Engineer: The target is an acyl-CoA thioesterase from Euryarchaeota: MFGMAHGGAIFSLLDGAFEMAANSHGTVAVALSMNITYIKPPSIGDVLYAEAGEVSKSGRIGTYAINVKTEGDNLIAICQALAYRKRDKLPFLD

The starting nanobody, numbered sequentially along its chain, is: QVQLVESGGGSAQPGGSLRLSCAVSGSISRIHSMGWFRQAPGKQRELVARIRAKGGEINYADSVKGRFTISRDNGWNTVYLQSNSLKPEDSAVYYCNVRAIGRGDGFGFSYWGQGTQVTVSS

Backbone model:
Amino acid sequence: MFGMAHGGAIFSLLDGAFEMAANSHGTVAVALSMNITYIKPPSIGDVLYAEAGEVSKSGRIGTYAINVKTEGDNLIAICQALAYRKRDKLPFLD
Amino acid sequence: QVQLVESGGGSAQPGGSLRLSCAVSGSISRIHSMGWFRQAPGKQRELVARIRAKGGEINYADSVKGRFTISRDNGWNTVYLQSNSLKPEDSAVYYCNVRAIGRGDGFGFSYWGQGTQVTVSS
Repeated sequence: MFGMAHGGAIFSLLDGAFEMAANSHGTVAVALSMNITYIKPPSIGDVLYAEAGEVSKSGRIGTYAINVKTEGDNLIAICQALAYRKRDKLPFLD
Repeated sequence: QVQLVESGGGSAQPGGSLRLSCAVSGSISRIHSMGWFRQAPGKQRELVARIRAKGGEINYADSVKGRFTISRDNGWNTVYLQSNSLKPEDSAVYYCNVRAIGRGDGFGFSYWGQGTQVTVSS
């Protein structure tokens, strides 16, 4: 069950990078959607790095591209995500 | 909030030199590596040089070996790229990259600056 356990850890890493990018403007943002594609599994001992970049912004909606690579720059996963930016702190609507 | 700000770009004559700097600010836990990448129009972003915190290992792209030198201050607050013997092929936007520990051992985040233009006249 390699993909299930590592998939959850990879998702957490992607989400962390996404959160930091989405909140970089000094406001709180909430995730609206994340679409993740796992490209290949990491090897034992790999160190994985996530990075996120804003692809577009329209009003309060930001679109982000996130990736996870090994230290050697081998691609592990990609993600597209949407964030909604709050002015201050929005009630998290269920 | 981690911010990376590049400086030192500009125009140079062939054979000239430029020294790029990248100031790292904000809350960052442990740095694993710092490096420089570049992207010329129509090309993919490529590694130029990277220095690792552990062991101080340095990697250079073949195209810059012997001409470029990466260095950093003792506190890992600034990383530099001394770019000597510049060629027109070195013209690109140069980006600073920092990799730091994130969520537990084996996981980290990669941060990028906004870039600084280097133009070598032909």

Analyst: Every structure and binding effect discussed here is computed, not measured.

Engineer: In the binder's CDR3, Gly106 makes a backbone hydrogen bond with target Leu48. What happens to binding with Gly106→Asp?

Analyst: It is predicted to fall. The bond survives, and binder Ile101 gains contact with target Tyr49, but the new negative charge may be repelled by nearby target Asp46.

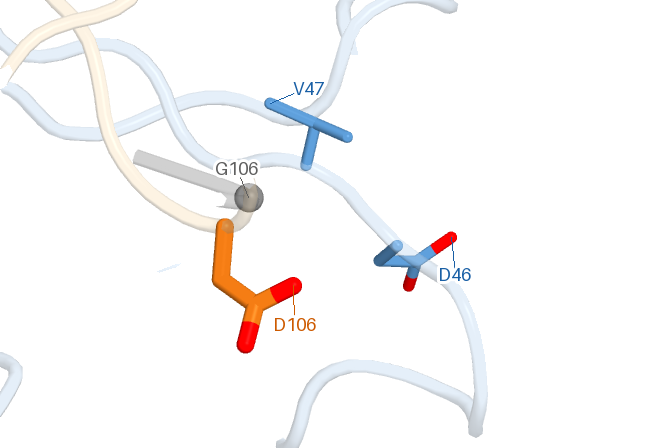
Gly106→Asp near target Asp46 and Val47, with the old side chain gray, the new orange and target residues blue. Dashes in these pictures mark polar contacts in a single prediction; the text follows the consensus of the predictions, so the two can differ.

Engineer: CDR3's Arg103 grazes target Ser12 and Gly16, Gly108 pairs with the backbone of Leu48 and Ala50, and Phe109 nestles against Leu13, Gly16, Ala17, Met20 and Ala50. Is Arg103→Ile/Gly108→Asp/Phe109→Tyr a stronger binder?

Analyst: No, it is predicted to be far weaker, with no reliable placement. Burying a charge or hydroxyl could be costly, but no substitution is isolated.

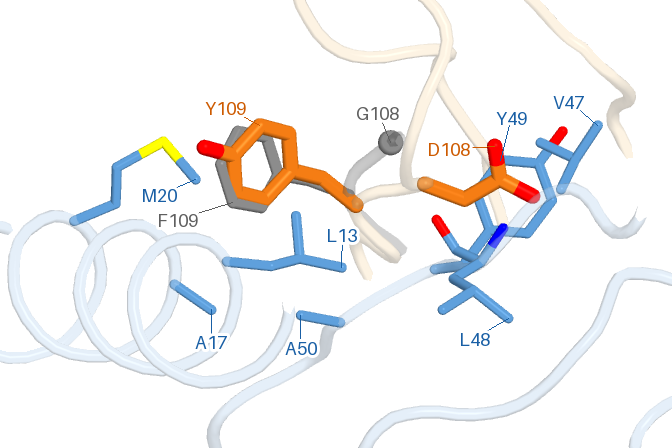
Phe109→Tyr/Gly108→Asp, overlaid on the earlier pose near target Leu13, Met20 and Leu48.

Engineer: Binder Phe107 touches target Ala9, Leu13 and Leu48, Ser110 hydrogen-bonds to Ala50's backbone and Glu51, and Tyr111 rests on Met20. Does Phe107→Ser/Ser110→Ile/Tyr111→Arg outperform the running best?

Analyst: No, it underperforms badly in the predictions, and its pose is uncertain. Losing nonpolar rings and a bonding hydroxyl could all contribute.

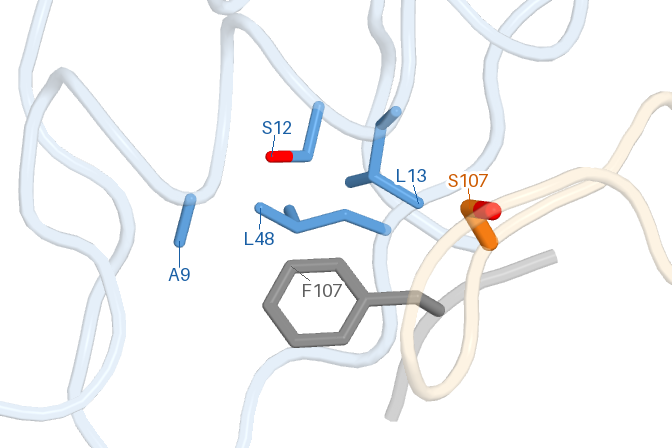
Phe107→Ser near target Ala9, Leu13 and Leu48.

Engineer: Evaluate Ser110→Tyr alone, replacing the serine that bonds to target Ala50 and Glu51.

Analyst: Predicted affinity drops sharply, and no dependable pose emerges. The ring probably crowds a spot where the backbones must lie close.

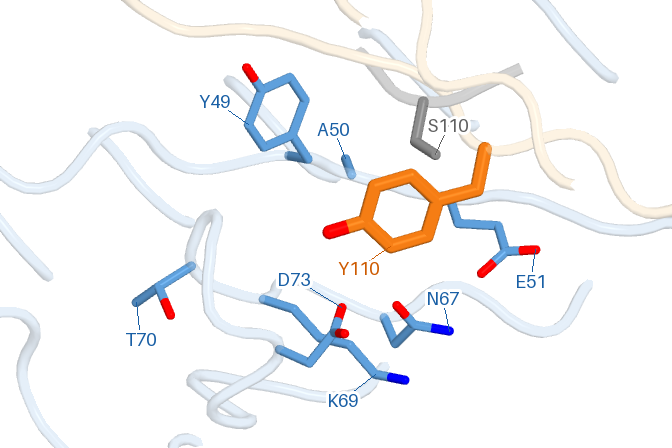
Ser110→Tyr near target Tyr49, Ala50 and Glu51.

Engineer: Back at the glycine paired with target Leu48, what does Gly106→Asn do to binding?

Analyst: It likely goes up, and this mutant becomes the running best. The same backbone bond remains, so contacts don't explain the gain. Asparagine may restrain the loop without aspartate's charge.

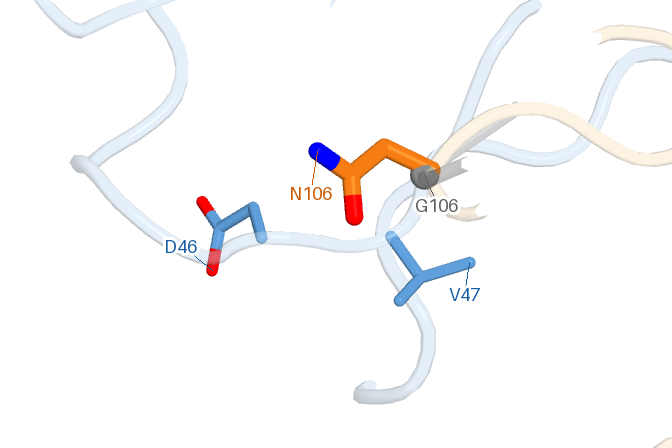
Gly106→Asn near target Asp46 and Val47.

Engineer: CDR2's Arg52 forms a salt bridge with target Glu71, while Asn106 bonds to Leu48, and Ser110 to Ala50 and Glu51. Is Arg52→Phe/Asn106→Tyr/Ser110→Lys stronger?

Analyst: No, it is modelled as much weaker and cannot be placed reliably. The removed charge or the added bulk could be responsible.

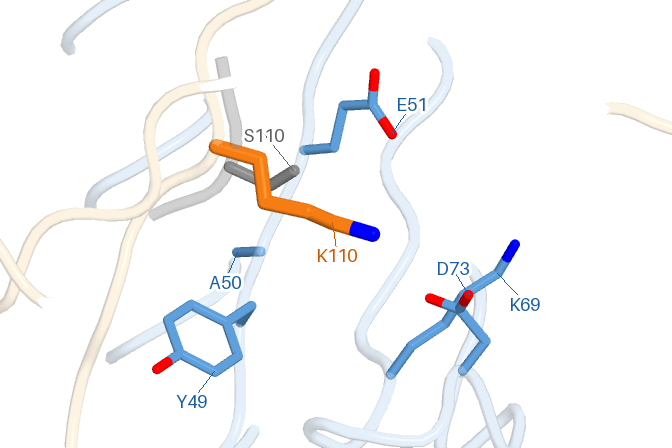
Ser110→Lys near target Ala50, Glu51 and Lys69.

Engineer: Ser110's hydroxyl bonds to target Glu51. Does Ser110→Val beat the running best?

Analyst: No, it is predicted to underperform. Valine keeps the backbone bond to Ala50 and touches Glu51 but cannot hydrogen-bond to it. Both small size and the hydroxyl seem to matter.

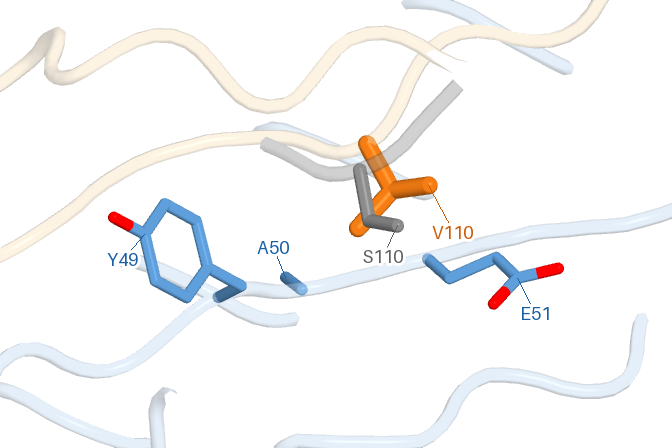
Ser110→Val near target Tyr49, Ala50 and Glu51.

Engineer: CDR3's Arg99 lies against target Tyr49, bonds to Glu71's backbone and forms a salt bridge with Asp73. Phe109 covers the patch around Ala17. How does Arg99→Ala/Phe109→Val affect affinity?

Analyst: Computed affinity falls steeply, leaving the pose in doubt. Shortening both side chains plausibly removes polar and hydrophobic anchors together.

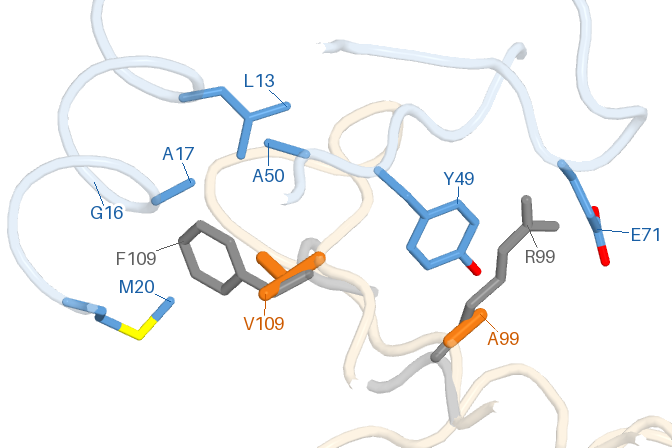
Phe109→Val/Arg99→Ala, overlaid on the earlier pose near target Leu13, Met20, Tyr49 and Glu71.

Engineer: Phe107 sits among target Ala9, Leu13 and Leu48. What happens with Phe107→Trp?

Analyst: Binding likely goes far down. Tryptophan keeps only the Leu13 contact, suggesting it is too large to settle there.

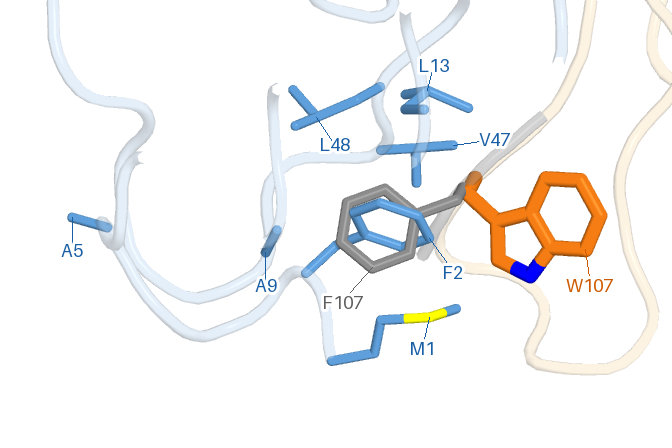
Phe107→Trp near target Ala9, Leu13 and Leu48.

Engineer: CDR2's Arg50 now just brushes target Asp73, Gly108 pairs with Leu48 and Ala50, and Phe109 fills its nonpolar patch. Is Arg50→Tyr/Gly108→Asn/Phe109→Tyr stronger?

Analyst: No, it is expected to be far weaker, with no trustworthy pose. Positions 108 and 109 have again changed together, so their effects remain entangled.

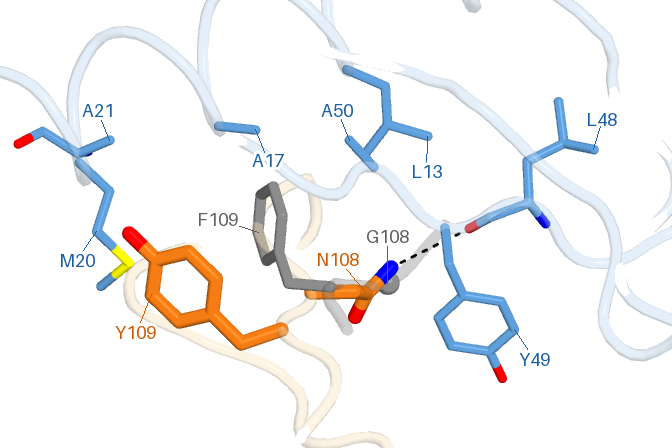
Phe109→Tyr/Gly108→Asn near target Leu13, Met20, Leu48 and Ala50.

Engineer: At the site lined by target Ala9, Leu13 and Leu48, does Phe107→Ile outperform the running best?

Analyst: No, it is predicted to fall far short, and its placement is unresolved. Isoleucine is hydrophobic, but branching next to the backbone may fit poorly.

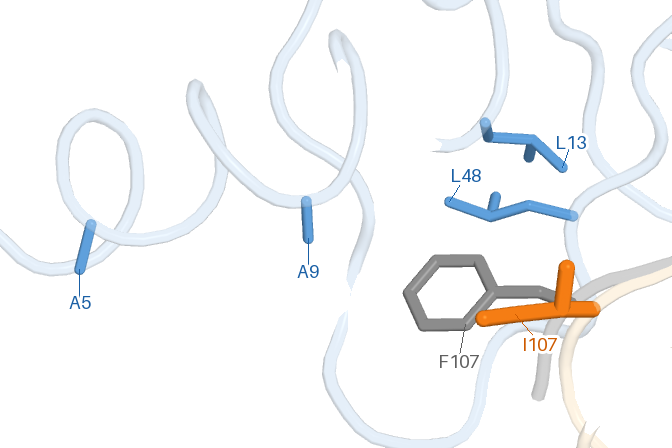
Phe107→Ile near target Ala9, Leu13 and Leu48.

Engineer: CDR1's His32 touches and hydrogen-bonds to target Tyr49, CDR3's Ile101 has no steady contact, and Phe107 occupies that same site. Evaluate His32→Arg/Ile101→Leu/Phe107→Leu.

Analyst: Predicted affinity increases, making this the running best. Arg32 trades the Tyr49 contacts for a salt bridge with Glu71, Leu101 grazes Val47 and Tyr49, and Leu107 retains Leu13 and Leu48. Charge pairing may help, though no substitution can be credited alone.

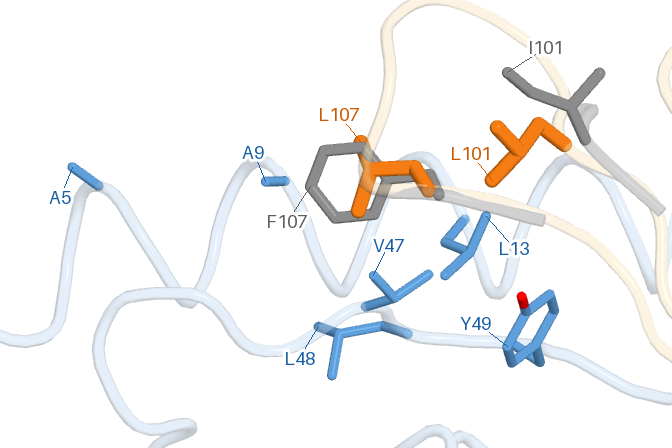
Phe107→Leu/Ile101→Leu near target Leu13, Val47, Leu48 and Tyr49.

Engineer: Phe109 still covers the patch around target Ala17, and Ser110 bonds to Ala50 and Glu51. What happens with Phe109→Asn/Ser110→Pro?

Analyst: Binding likely plummets, and no convincing pose remains. Asparagine is poorly suited to a nonpolar surface, and proline lacks the backbone NH used in strand pairing. Either could hurt.

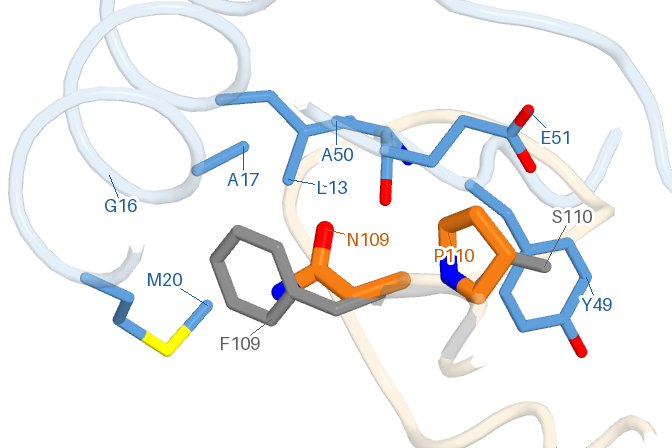
Phe109→Asn/Ser110→Pro, overlaid on the earlier pose near target Met20, Ala50 and Glu51.

Engineer: Neither Ser29 in CDR1 nor Gly102 in CDR3 steadily touches the target. Is Ser29→Gly/Gly102→Phe stronger?

Analyst: Yes, it is predicted to be stronger and becomes the running best. Neither new residue makes steady contact, but binder Leu101 now rests against target Tyr49, perhaps through a change in loop shape.

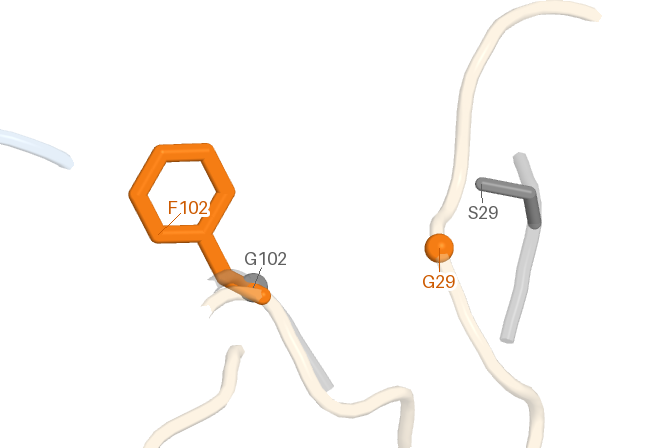
Gly102→Phe/Ser29→Gly, with no target residue close enough to draw.

Engineer: Leu107 touches target Leu13 and Leu48, and Gly108 pairs with Leu48 and Ala50. Does Leu107→Phe/Gly108→Asn outperform the running best?

Analyst: No, it is computed to be far worse. Phe107 touches Ala9 and Leu13 but loses Leu48. Asn108 keeps the pairing, adds a bond to Leu48's backbone and presses on Tyr49. Binder Arg32 and Leu101 lose Tyr49, and Arg32 loses Glu71. Since Phe107 was tolerated earlier, crowding by Asn108 is the likelier cause, though unproven.

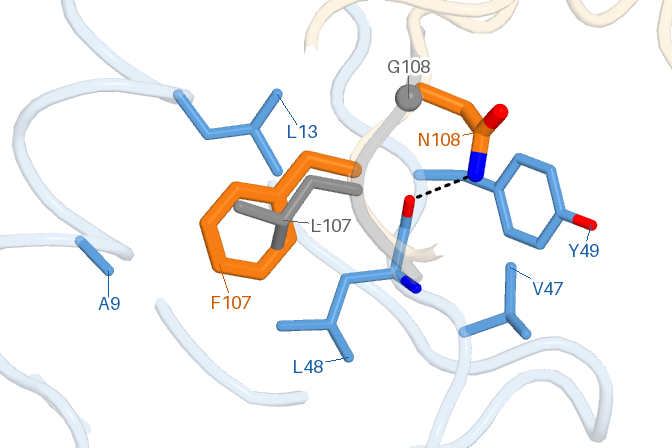
Gly108→Asn/Leu107→Phe near target Leu13, Leu48 and Tyr49.

Engineer: Tyr111, at the end of CDR3, rests on target Met20. What is the effect of Tyr111→Asn?

Analyst: Predicted affinity decreases greatly. The pose shifts, and asparagine only skims Glu51, suggesting that the ring against Met20 helps hold the binder in place.

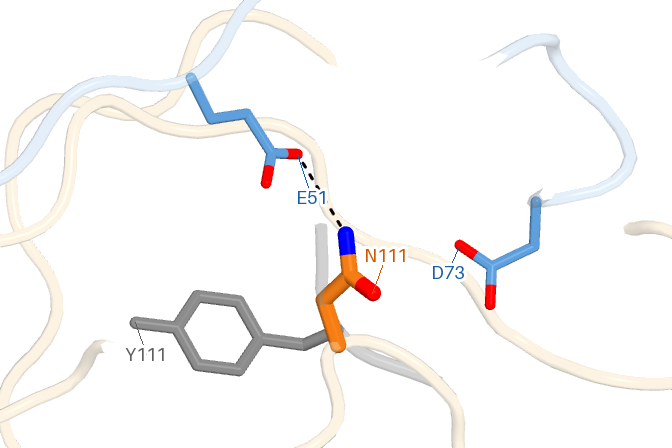
Tyr111→Asn near target Glu51 and Asp73, with the old binder overlaid on the new pose.

Engineer: Which design is best overall?

Analyst: The one carrying Ser29→Gly/His32→Arg/Ile101→Leu/Gly102→Phe/Gly106→Asn/Phe107→Leu. It is predicted to bind far better than the start, with a confidently modelled interface: QVQLVESGGGSAQPGGSLRLSCAVSGSIGRIRSMGWFRQAPGKQRELVARIRAKGGEINYADSVKGRFTISRDNGWNTVYLQSNSLKPEDSAVYYCNVRALFRGDNLGFSYWGQGTQVTVSS

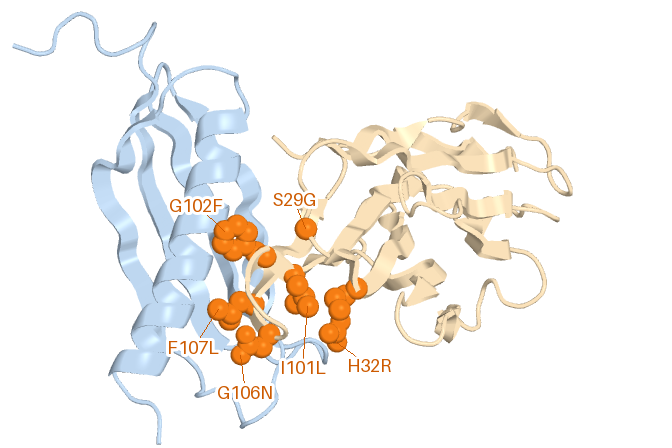
The final complex, with the target pale blue, the binder pale orange and changed side chains as orange spheres.

Engineer: What does this target want from a binder?

Analyst: The predictions favor a CDR3 whose positions 106, 108 and 110 pair with the target strand at Leu48 and Ala50. That means neutral asparagine at 106, probably glycine at 108, and serine at 110, bonding to target Glu51 alongside framework Trp112.

Nonpolar contact comes from leucine or phenylalanine at 107 against target Leu13 and Leu48, Phe109 over the helix from Leu13 to Met20, and Tyr111 on Met20. Binder Arg32, Arg52 and Arg99 meet the acidic Glu71 and Asp73, while Arg32, Arg99 and Leu101 lie against Tyr49.

The predictions disfavor aspartate at 106, tryptophan or isoleucine at 107, valine or tyrosine at 110, and asparagine at 111. Every mutant replacing Gly108 or Phe109 also fares badly, although neither is changed alone.